Biochemist: The target is COBW domain containing 1, gene 2 L homeolog.

Target sequence: MEDEEDCPELVPITDITQDEKKIPVTIITGYLGAGKTTLLNYILTEQHNKRIAVIINEFGEGSAVEKSLAISQAGELYEEWLELRNGCLCCSVKDNGLKAIENLMQKKGKFDYILLETTGLADPGAVASMFWVDAELGSDIYLDGIVSVVDAKYALQHIQEEKPEGLIDEAARQVALADVLIINKTDLVSEEKLDAVRSAVSFINGFVKILETQRSRVDLMDILDLHAFDSLSGRSLQDKLVTSTGHPHLDKSIVTVTFEVPGSISEENLNLFIQNLLWEKNVINMTGNAMEVIRLKGLVSVTDKPQQVILQGVHELYDLEETQISWQDSNDSRVNRMVFIGRHLDKKILVQLFRSAMKS

Starting binder: QSSRWKAYRNPDGTYYIIGFFVADGLSALLVARYDWKTNEVEPLPTDNFDVSVSADLDRDAKTITFTFTVERDGETYTETGDFRIVYR

Structure prediction before any mutation:
Amino acid sequence: MEDEEDCPELVPITDITQDEKKIPVTIITGYLGAGKTTLLNYILTEQHNKRIAVIINEFGEGSAVEKSLAISQAGELYEEWLELRNGCLCCSVKDNGLKAIENLMQKKGKFDYILLETTGLADPGAVASMFWVDAELGSDIYLDGIVSVVDAKYALQHIQEEKPEGLIDEAARQVALADVLIINKTDLVSEEKLDAVRSAVSFINGFVKILETQRSRVDLMDILDLHAFDSLSGRSLQDKLVTSTGHPHLDKSIVTVTFEVPGSISEENLNLFIQNLLWEKNVINMTGNAMEVIRLKGLVSVTDKPQQVILQGVHELYDLEETQISWQDSNDSRVNRMVFIGRHLDKKILVQLFRSAMKS
Amino acid sequence: QSSRWKAYRNPDGTYYIIGFFVADGLSALLVARYDWKTNEVEPLPTDNFDVSVSADLDRDAKTITFTFTVERDGETYTETGDFRIVYR
Repeated sequence: MEDEEDCPELVPITDITQDEKKIPVTIITGYLGAGKTTLLNYILTEQHNKRIAVIINEFGEGSAVEKSLAISQAGELYEEWLELRNGCLCCSVKDNGLKAIENLMQKKGKFDYILLETTGLADPGAVASMFWVDAELGSDIYLDGIVSVVDAKYALQHIQEEKPEGLIDEAARQVALADVLIINKTDLVSEEKLDAVRSAVSFINGFVKILETQRSRVDLMDILDLHAFDSLSGRSLQDKLVTSTGHPHLDKSIVTVTFEVPGSISEENLNLFIQNLLWEKNVINMTGNAMEVIRLKGLVSVTDKPQQVILQGVHELYDLEETQISWQDSNDSRVNRMVFIGRHLDKKILVQLFRSAMKS
Repeated sequence: QSSRWKAYRNPDGTYYIIGFFVADGLSALLVARYDWKTNEVEPLPTDNFDVSVSADLDRDAKTITFTFTVERDGETYTETGDFRIVYR
């Protein structure tokens, strides 16, 4: 005796924007002095044929902002965009950049890409702006990826330094969040120390692409168009997984867990699986701790969708996006690939819950 | 001040109501569980905030408004999320 109208849709009452091509956003983070300023100055001054809008936090590495402030001298630069000789736009902000991004969308057609610099972990407001700026009917921007910059000389100290209870392990979290990690200033360390940095990074984030640089020189193609679904090679990922044995010490480490599960999942059950993990925080490991997910990536086969669906998560925020890539018609082509980076993770439990969500 | 809102419908007739709230040095991600059949709503745990939520369902207007009240360090912030009710 169930009524079809028992569970209606709830649609936000908001201003509606027209659908247009989504603009990719890359977050650039890292410790102060790691080389973010040098990287941003390179992007803002070199001829690279990209129209990039760069948002720089004024309290961080803002050397491009100094040039903008010197030009303006008499006024405030809050929410003002500077057009540079190479066709890039630059703006300095004192906050999370949400207003700057909103104002930037008034300049559609003058840029093709956004870079957002932050001085700490991904700012919740900046991340929210990338997932939530758009009305449900039209998305303007999307998260392309996170680039973290570390200094080869000090990276191990920052990653391995134990923090008192209550303090954030910011270096390890920046590595965990990264899709690309730039190990900068490699000319200042021995190969042995560089090997130790590589190993420490890979232990935390088995999925990250590592670039090794001097003076932050990178090919822009290595930090733009960071599609999240590079091949999830099972063998290389398996070598980096930490097997849960119930040891409390290992249970506190930030590690990578991956799995592949054939089949399809409904969008509703996928959402519920993610929401239980990220919002309800009711997915408990064998030692009684809720699983803490810092970074989430997925390539998902959604029931009744011919297209591959990308899942991205940063802390408690996530987004699902259909790609232009279809699954093949063969029944063995649909494989869900999931990557979790965080604490208290248990692969066996996560696989079991995902499979259960597929059968509901 | 700005806010953004979304609702996720679950198979069991419950909803997650999620909003992002930004005001003067405060940004907050707010999540509540709403039960359509009982019109009951409860906030989910958030770090560093005391949160309360209420739901104002208007079946004649086909709208529902969720009001979140956030307390931090003696300051109180209130935001509302307005939704249309859409039947299939």

All structures and changes in binding discussed here are computational predictions, not experimental observations.

What happens with Val22Asn and Arg33Asn in the binder?

Structural biologist: This mutant is expected to be a much weaker binder. In the parent, Val22 on strand 2 only grazes target Asn96, while Arg33 on strand 3 forms a salt bridge with target Glu280. Neutral asparagine cannot replace that charge pair, which may explain the loss, but the mutant cannot be placed reliably on the target.

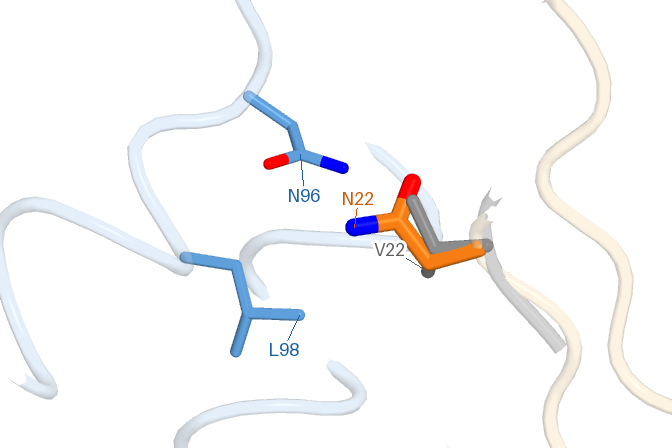
Val22Asn is overlaid on the parent's pose, with the old side chain gray, the new one orange, and target Asn96 and Leu98 blue. Each close-up shows one of several predicted models, with close polar atoms joined by dashes; the discussion ignores those that don't recur across predictions.

Biochemist: What about Phe20Pro, Ile64Met and Phe83Gln?

Structural biologist: Predicted binding is essentially unchanged, so the parent stays. Position 20 trades target Ala128 for Val133. On strand 6, Met64 loses isoleucine's contact with target Leu10, and on strand 7, Gln83 keeps target Leu10 and Val11 but not Pro12. New packing elsewhere, including binder Ile18 against target Leu317, may compensate.

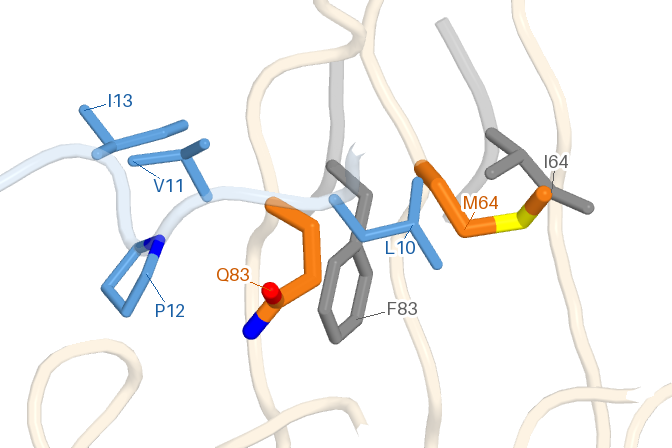
Phe83Gln and Ile64Met are shown with target Leu10, Val11, Pro12 and Ile13.

Biochemist: And Tyr8Leu, Trp36Arg and Phe83Leu?

Structural biologist: Together they are expected to hurt. On strand 1, Leu8 keeps target Trp279 but loses Tyr318. The binder's loop residue Trp36 rests on target Pro8 and hydrogen-bonds to the Asp6 backbone, whereas arginine hardly reaches Pro8. Leu83 retains only target Pro12. Removing these broad aromatic surfaces probably costs packing, though no one substitution can be blamed.

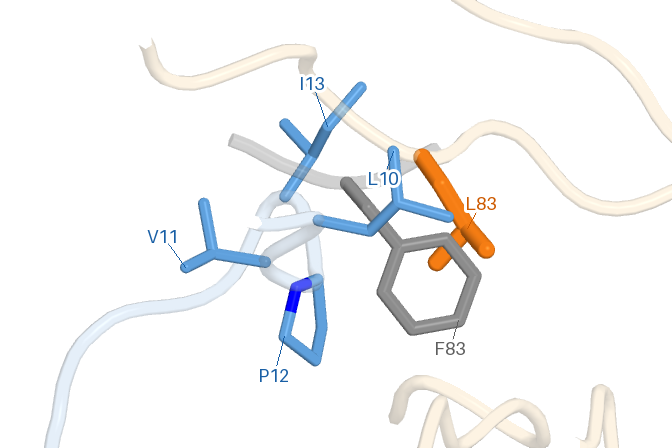
Phe83Leu is shown beside target Leu10, Val11, Pro12 and Ile13.

Biochemist: How do Tyr15Leu, Leu44Tyr and Asp82Trp fare?

Structural biologist: The mutant is a far poorer predicted binder. In the parent, Tyr15 on strand 2 lies against target Pro8 and Leu10 and hydrogen-bonds to the Pro8 backbone. Loop residue Leu44 touches target Trp279 and Glu280, and Asp82 pairs backbones with target Ile13. Losing the tyrosine hydroxyl or crowding the other sites could matter, but there is no trustworthy mutant pose to check.

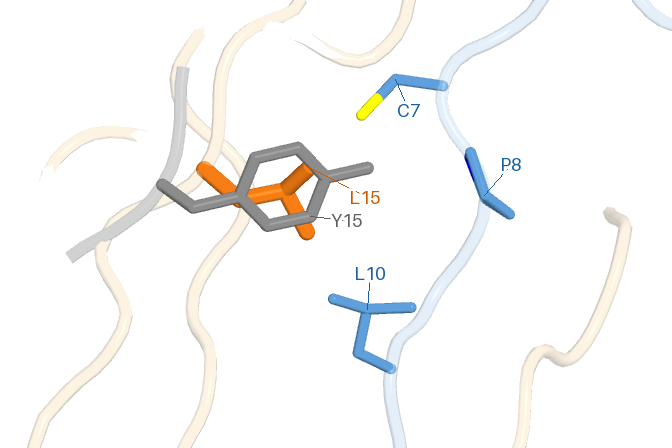
Tyr15Leu is shown with target Cys7, Pro8 and Leu10.

Biochemist: What comes of Arg9Glu, Asn10Tyr and Asp47Ser?

Structural biologist: This is a better predicted binder, and it becomes the parent. On strand 1, Asn10 only brushes target Leu272 and Gln275, whereas tyrosine packs against Glu268 and Leu272 and hydrogen-bonds to Gln275. That plausibly outweighs the change at binder position 9, where a salt bridge to target Glu9 gives way to neighboring like charges. Position 47 makes no lasting contact either way, while binder Arg4 gains packing.

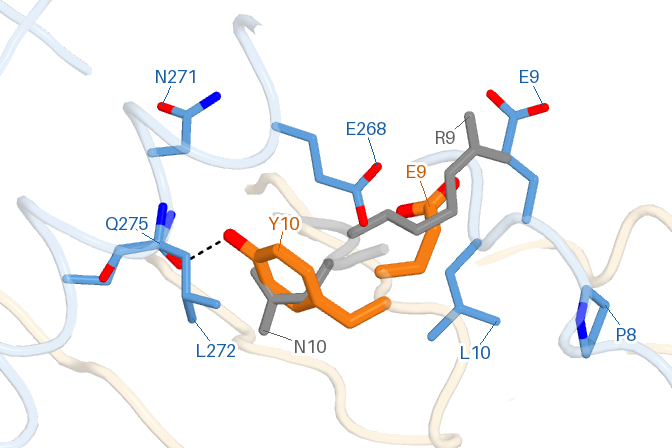
Arg9Glu and Asn10Tyr are shown with target Glu9, Glu268, Leu272 and Gln275.

Biochemist: What about Tyr8Phe with Val22Ile?

Structural biologist: The pair is expected to help, and both are carried forward. Phe8 touches target Asn271 and Trp279 just as the parent's tyrosine does, suggesting that the hydroxyl is dispensable. The larger Ile22 meets target Met130, where valine met Leu98. Either substitution could improve the nonpolar fit.

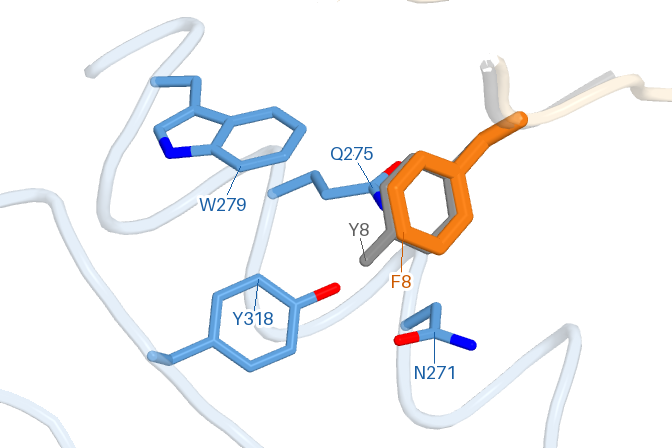
Tyr8Phe is shown among target Asn271, Gln275, Trp279 and Tyr318.

Biochemist: And Val31Leu, Val51Ala and Lys62Glu?

Structural biologist: That mutant is expected to be a weaker binder. Position 31 on strand 3 touches target Trp279 with either side chain, and the other two positions have no stable target contact. However, the binder loop from Leu44 to Thr46 loses contacts with target Trp279, Glu280 and Lys281. Leucine may nudge that loop, or the other substitutions may disturb the sheet.

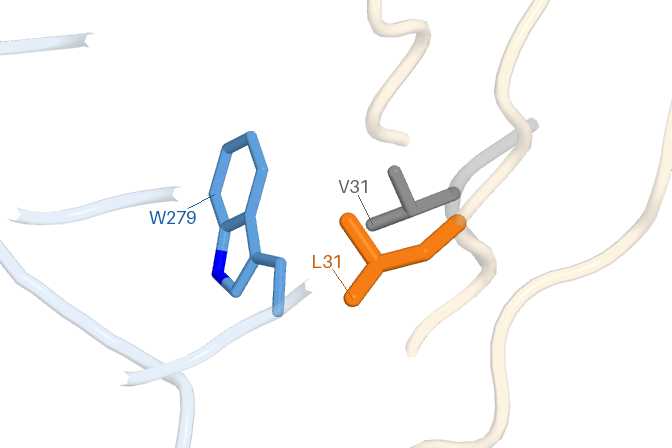
Val31Leu is shown next to target Trp279.

Biochemist: What do Ile18Gln, Phe21Leu and Ala61Glu do?

Structural biologist: The result is expected to be a stronger binder and is the new parent. Gln18 on strand 2 lies against target Trp279, as isoleucine does, while positions 21 and 61 have no persistent target contact before or after. Binder Ala7 picks up target Leu10, but the contacts do not really explain the gain.

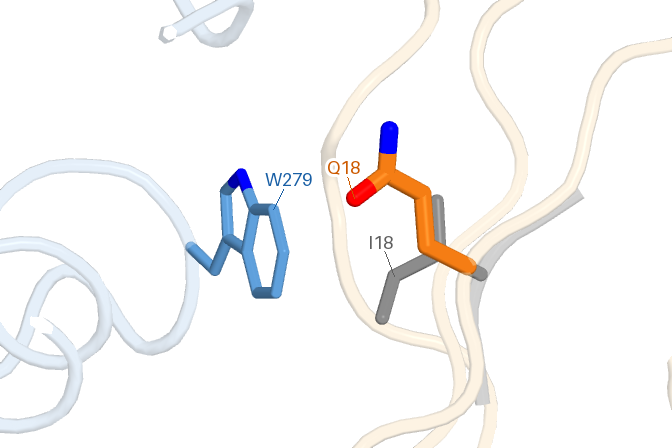
Ile18Gln is shown next to target Trp279.

Biochemist: How about Tyr16Phe, Gln18Met and Gly25Ala?

Structural biologist: They are expected to hurt considerably. Tyr16 on strand 2 contacts target Gln275, Trp279 and Glu280, hydrogen-bonding to the last; phenylalanine keeps only Trp279. Met18 leaves target Trp279 for Val133 and Leu317, and loop position 25 stays peripheral. The missing hydroxyl is a plausible cause, although the change at 18 could contribute.

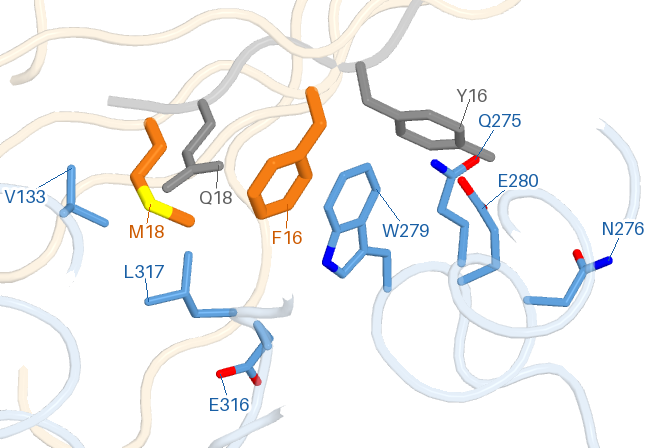
Tyr16Phe and Gln18Met are shown with target Val133, Gln275, Trp279, Glu280 and Leu317.

Biochemist: What happens with Tyr16Arg, Phe20Leu and Leu26Phe?

Structural biologist: They give a much poorer predicted binder. Arg16 keeps target Trp279 and forms a salt bridge with Glu316, but loses Gln275 and Glu280. Position 20 swaps target Ala128 and Leu317 for Ser129, and position 26 loses its faint touch on target Asn96. The whole binder shifts and sheds some strand 1 contacts, so the new charge pair apparently cannot make up for the old fit.

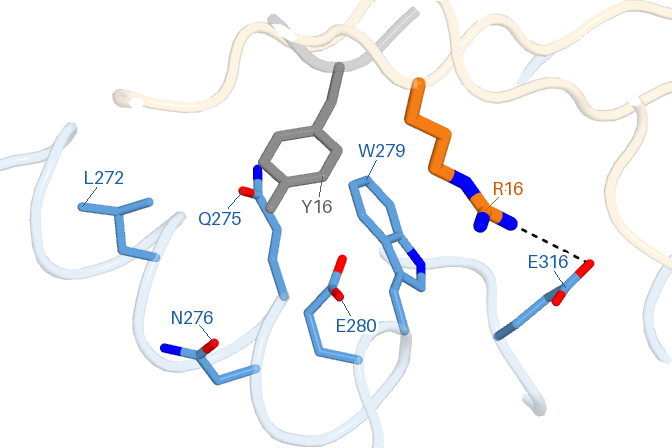
Tyr16Arg is shown with target Gln275, Trp279, Glu280 and Glu316.

Biochemist: And Phe8Tyr, Tyr10Asn and Val31Ile?

Structural biologist: This combination is expected to be a weaker binder. Asn10 merely skims target Glu268, Leu272 and Gln275, giving up tyrosine's packing and hydrogen bonds. Tyr8 keeps target Asn271 and Trp279 but loses Gln275, and Ile31 still meets target Trp279. This again suggests that binder Tyr10 matters, without isolating it.

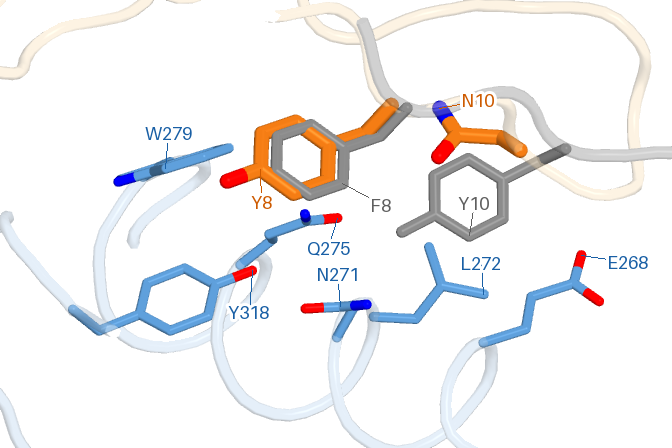
Phe8Tyr and Tyr10Asn are shown with target Glu268, Asn271, Leu272, Gln275 and Trp279.

Biochemist: What about Phe8Gln with Pro45Ala?

Structural biologist: These are expected to hurt. Phe8 covers target Asn271, Gln275 and Trp279, whereas glutamine scarcely reaches Gln275. In the binder's loop, Pro45 contacts target Lys281, including through a backbone hydrogen bond, while alanine meets target Glu316 instead. Both the flat ring and proline's rigidity may be useful here.

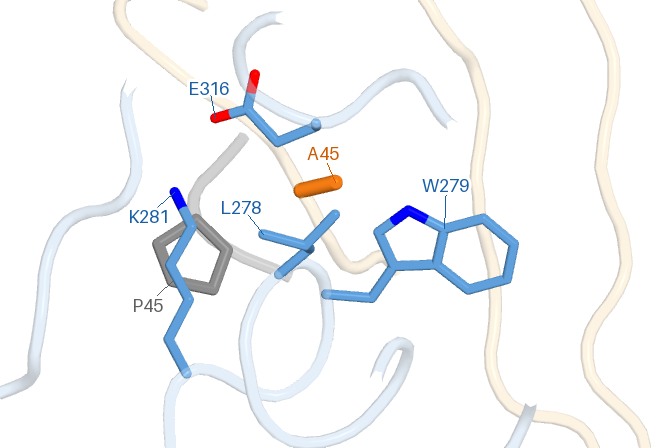
Pro45Ala is shown with target Leu278, Trp279, Lys281 and Glu316.

Biochemist: How do Ile22Tyr and Leu44Arg fare?

Structural biologist: The mutant is a poorer predicted binder. Tyr22 keeps this parent's contact with target Leu98 and adds Asp134. Arg44 forms a salt bridge with target Glu280 but gives up leucine's packing against Trp279 and Glu280. Binder Arg33 also loses packing on that glutamate, so the arginines may be competing.

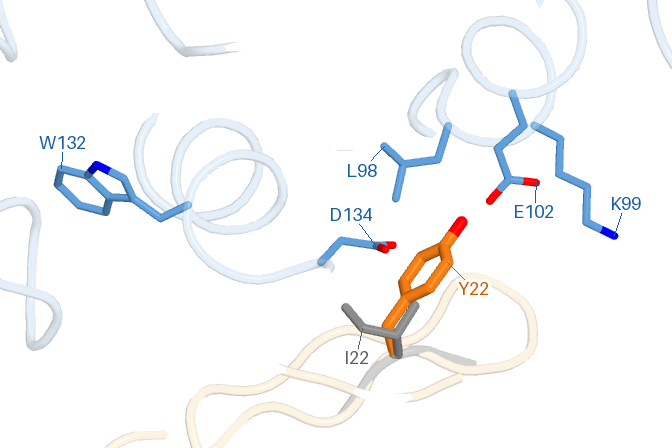
Ile22Tyr is shown with target Leu98, Lys99, Glu102, Trp132 and Asp134.

Biochemist: Which design is best overall?

Structural biologist: The current parent, a far better predicted binder than the start. It carries Tyr8Phe, Arg9Glu, Asn10Tyr, Ile18Gln, Phe21Leu, Val22Ile, Asp47Ser and Ala61Glu.

Its sequence is: QSSRWKAFEYPDGTYYIQGFLIADGLSALLVARYDWKTNEVEPLPTSNFDVSVSADLDRDEKTITFTFTVERDGETYTETGDFRIVYR

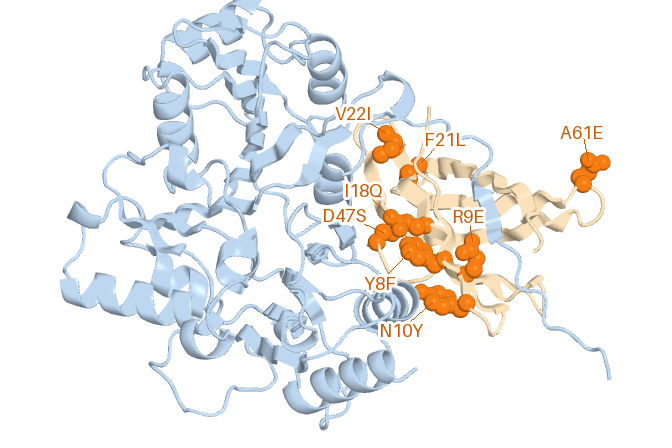
The final complex is shown with the target pale blue, the binder pale orange, and side chains that differ from the start as orange spheres.

Biochemist: What does this target want from a binder?

Structural biologist: The predictions favor holding two regions, though the substitutions come in groups, so individual preferences are inferences. Along the target's N-terminal stretch, binder residues 82, 84 and 86 pair through their backbones, while aromatic Tyr15 and Trp36 cover target Pro8 and hydrogen-bond to the nearby backbone.

On the target's helical surface from Glu268 to Glu280, they favor phenylalanine at binder position 8, tyrosines that both pack and hydrogen-bond at 10 and 16, and Arg33 opposite target Glu280. Nonpolar Val31 and Leu44 suit target Trp279, with Pro45 beside target Lys281.

They disfavor stripping the rings from binder positions 8, 10, 15 and 36, removing the partners of target Glu280, enlarging binder position 31, or trading packing around target Trp279 for an extra salt bridge.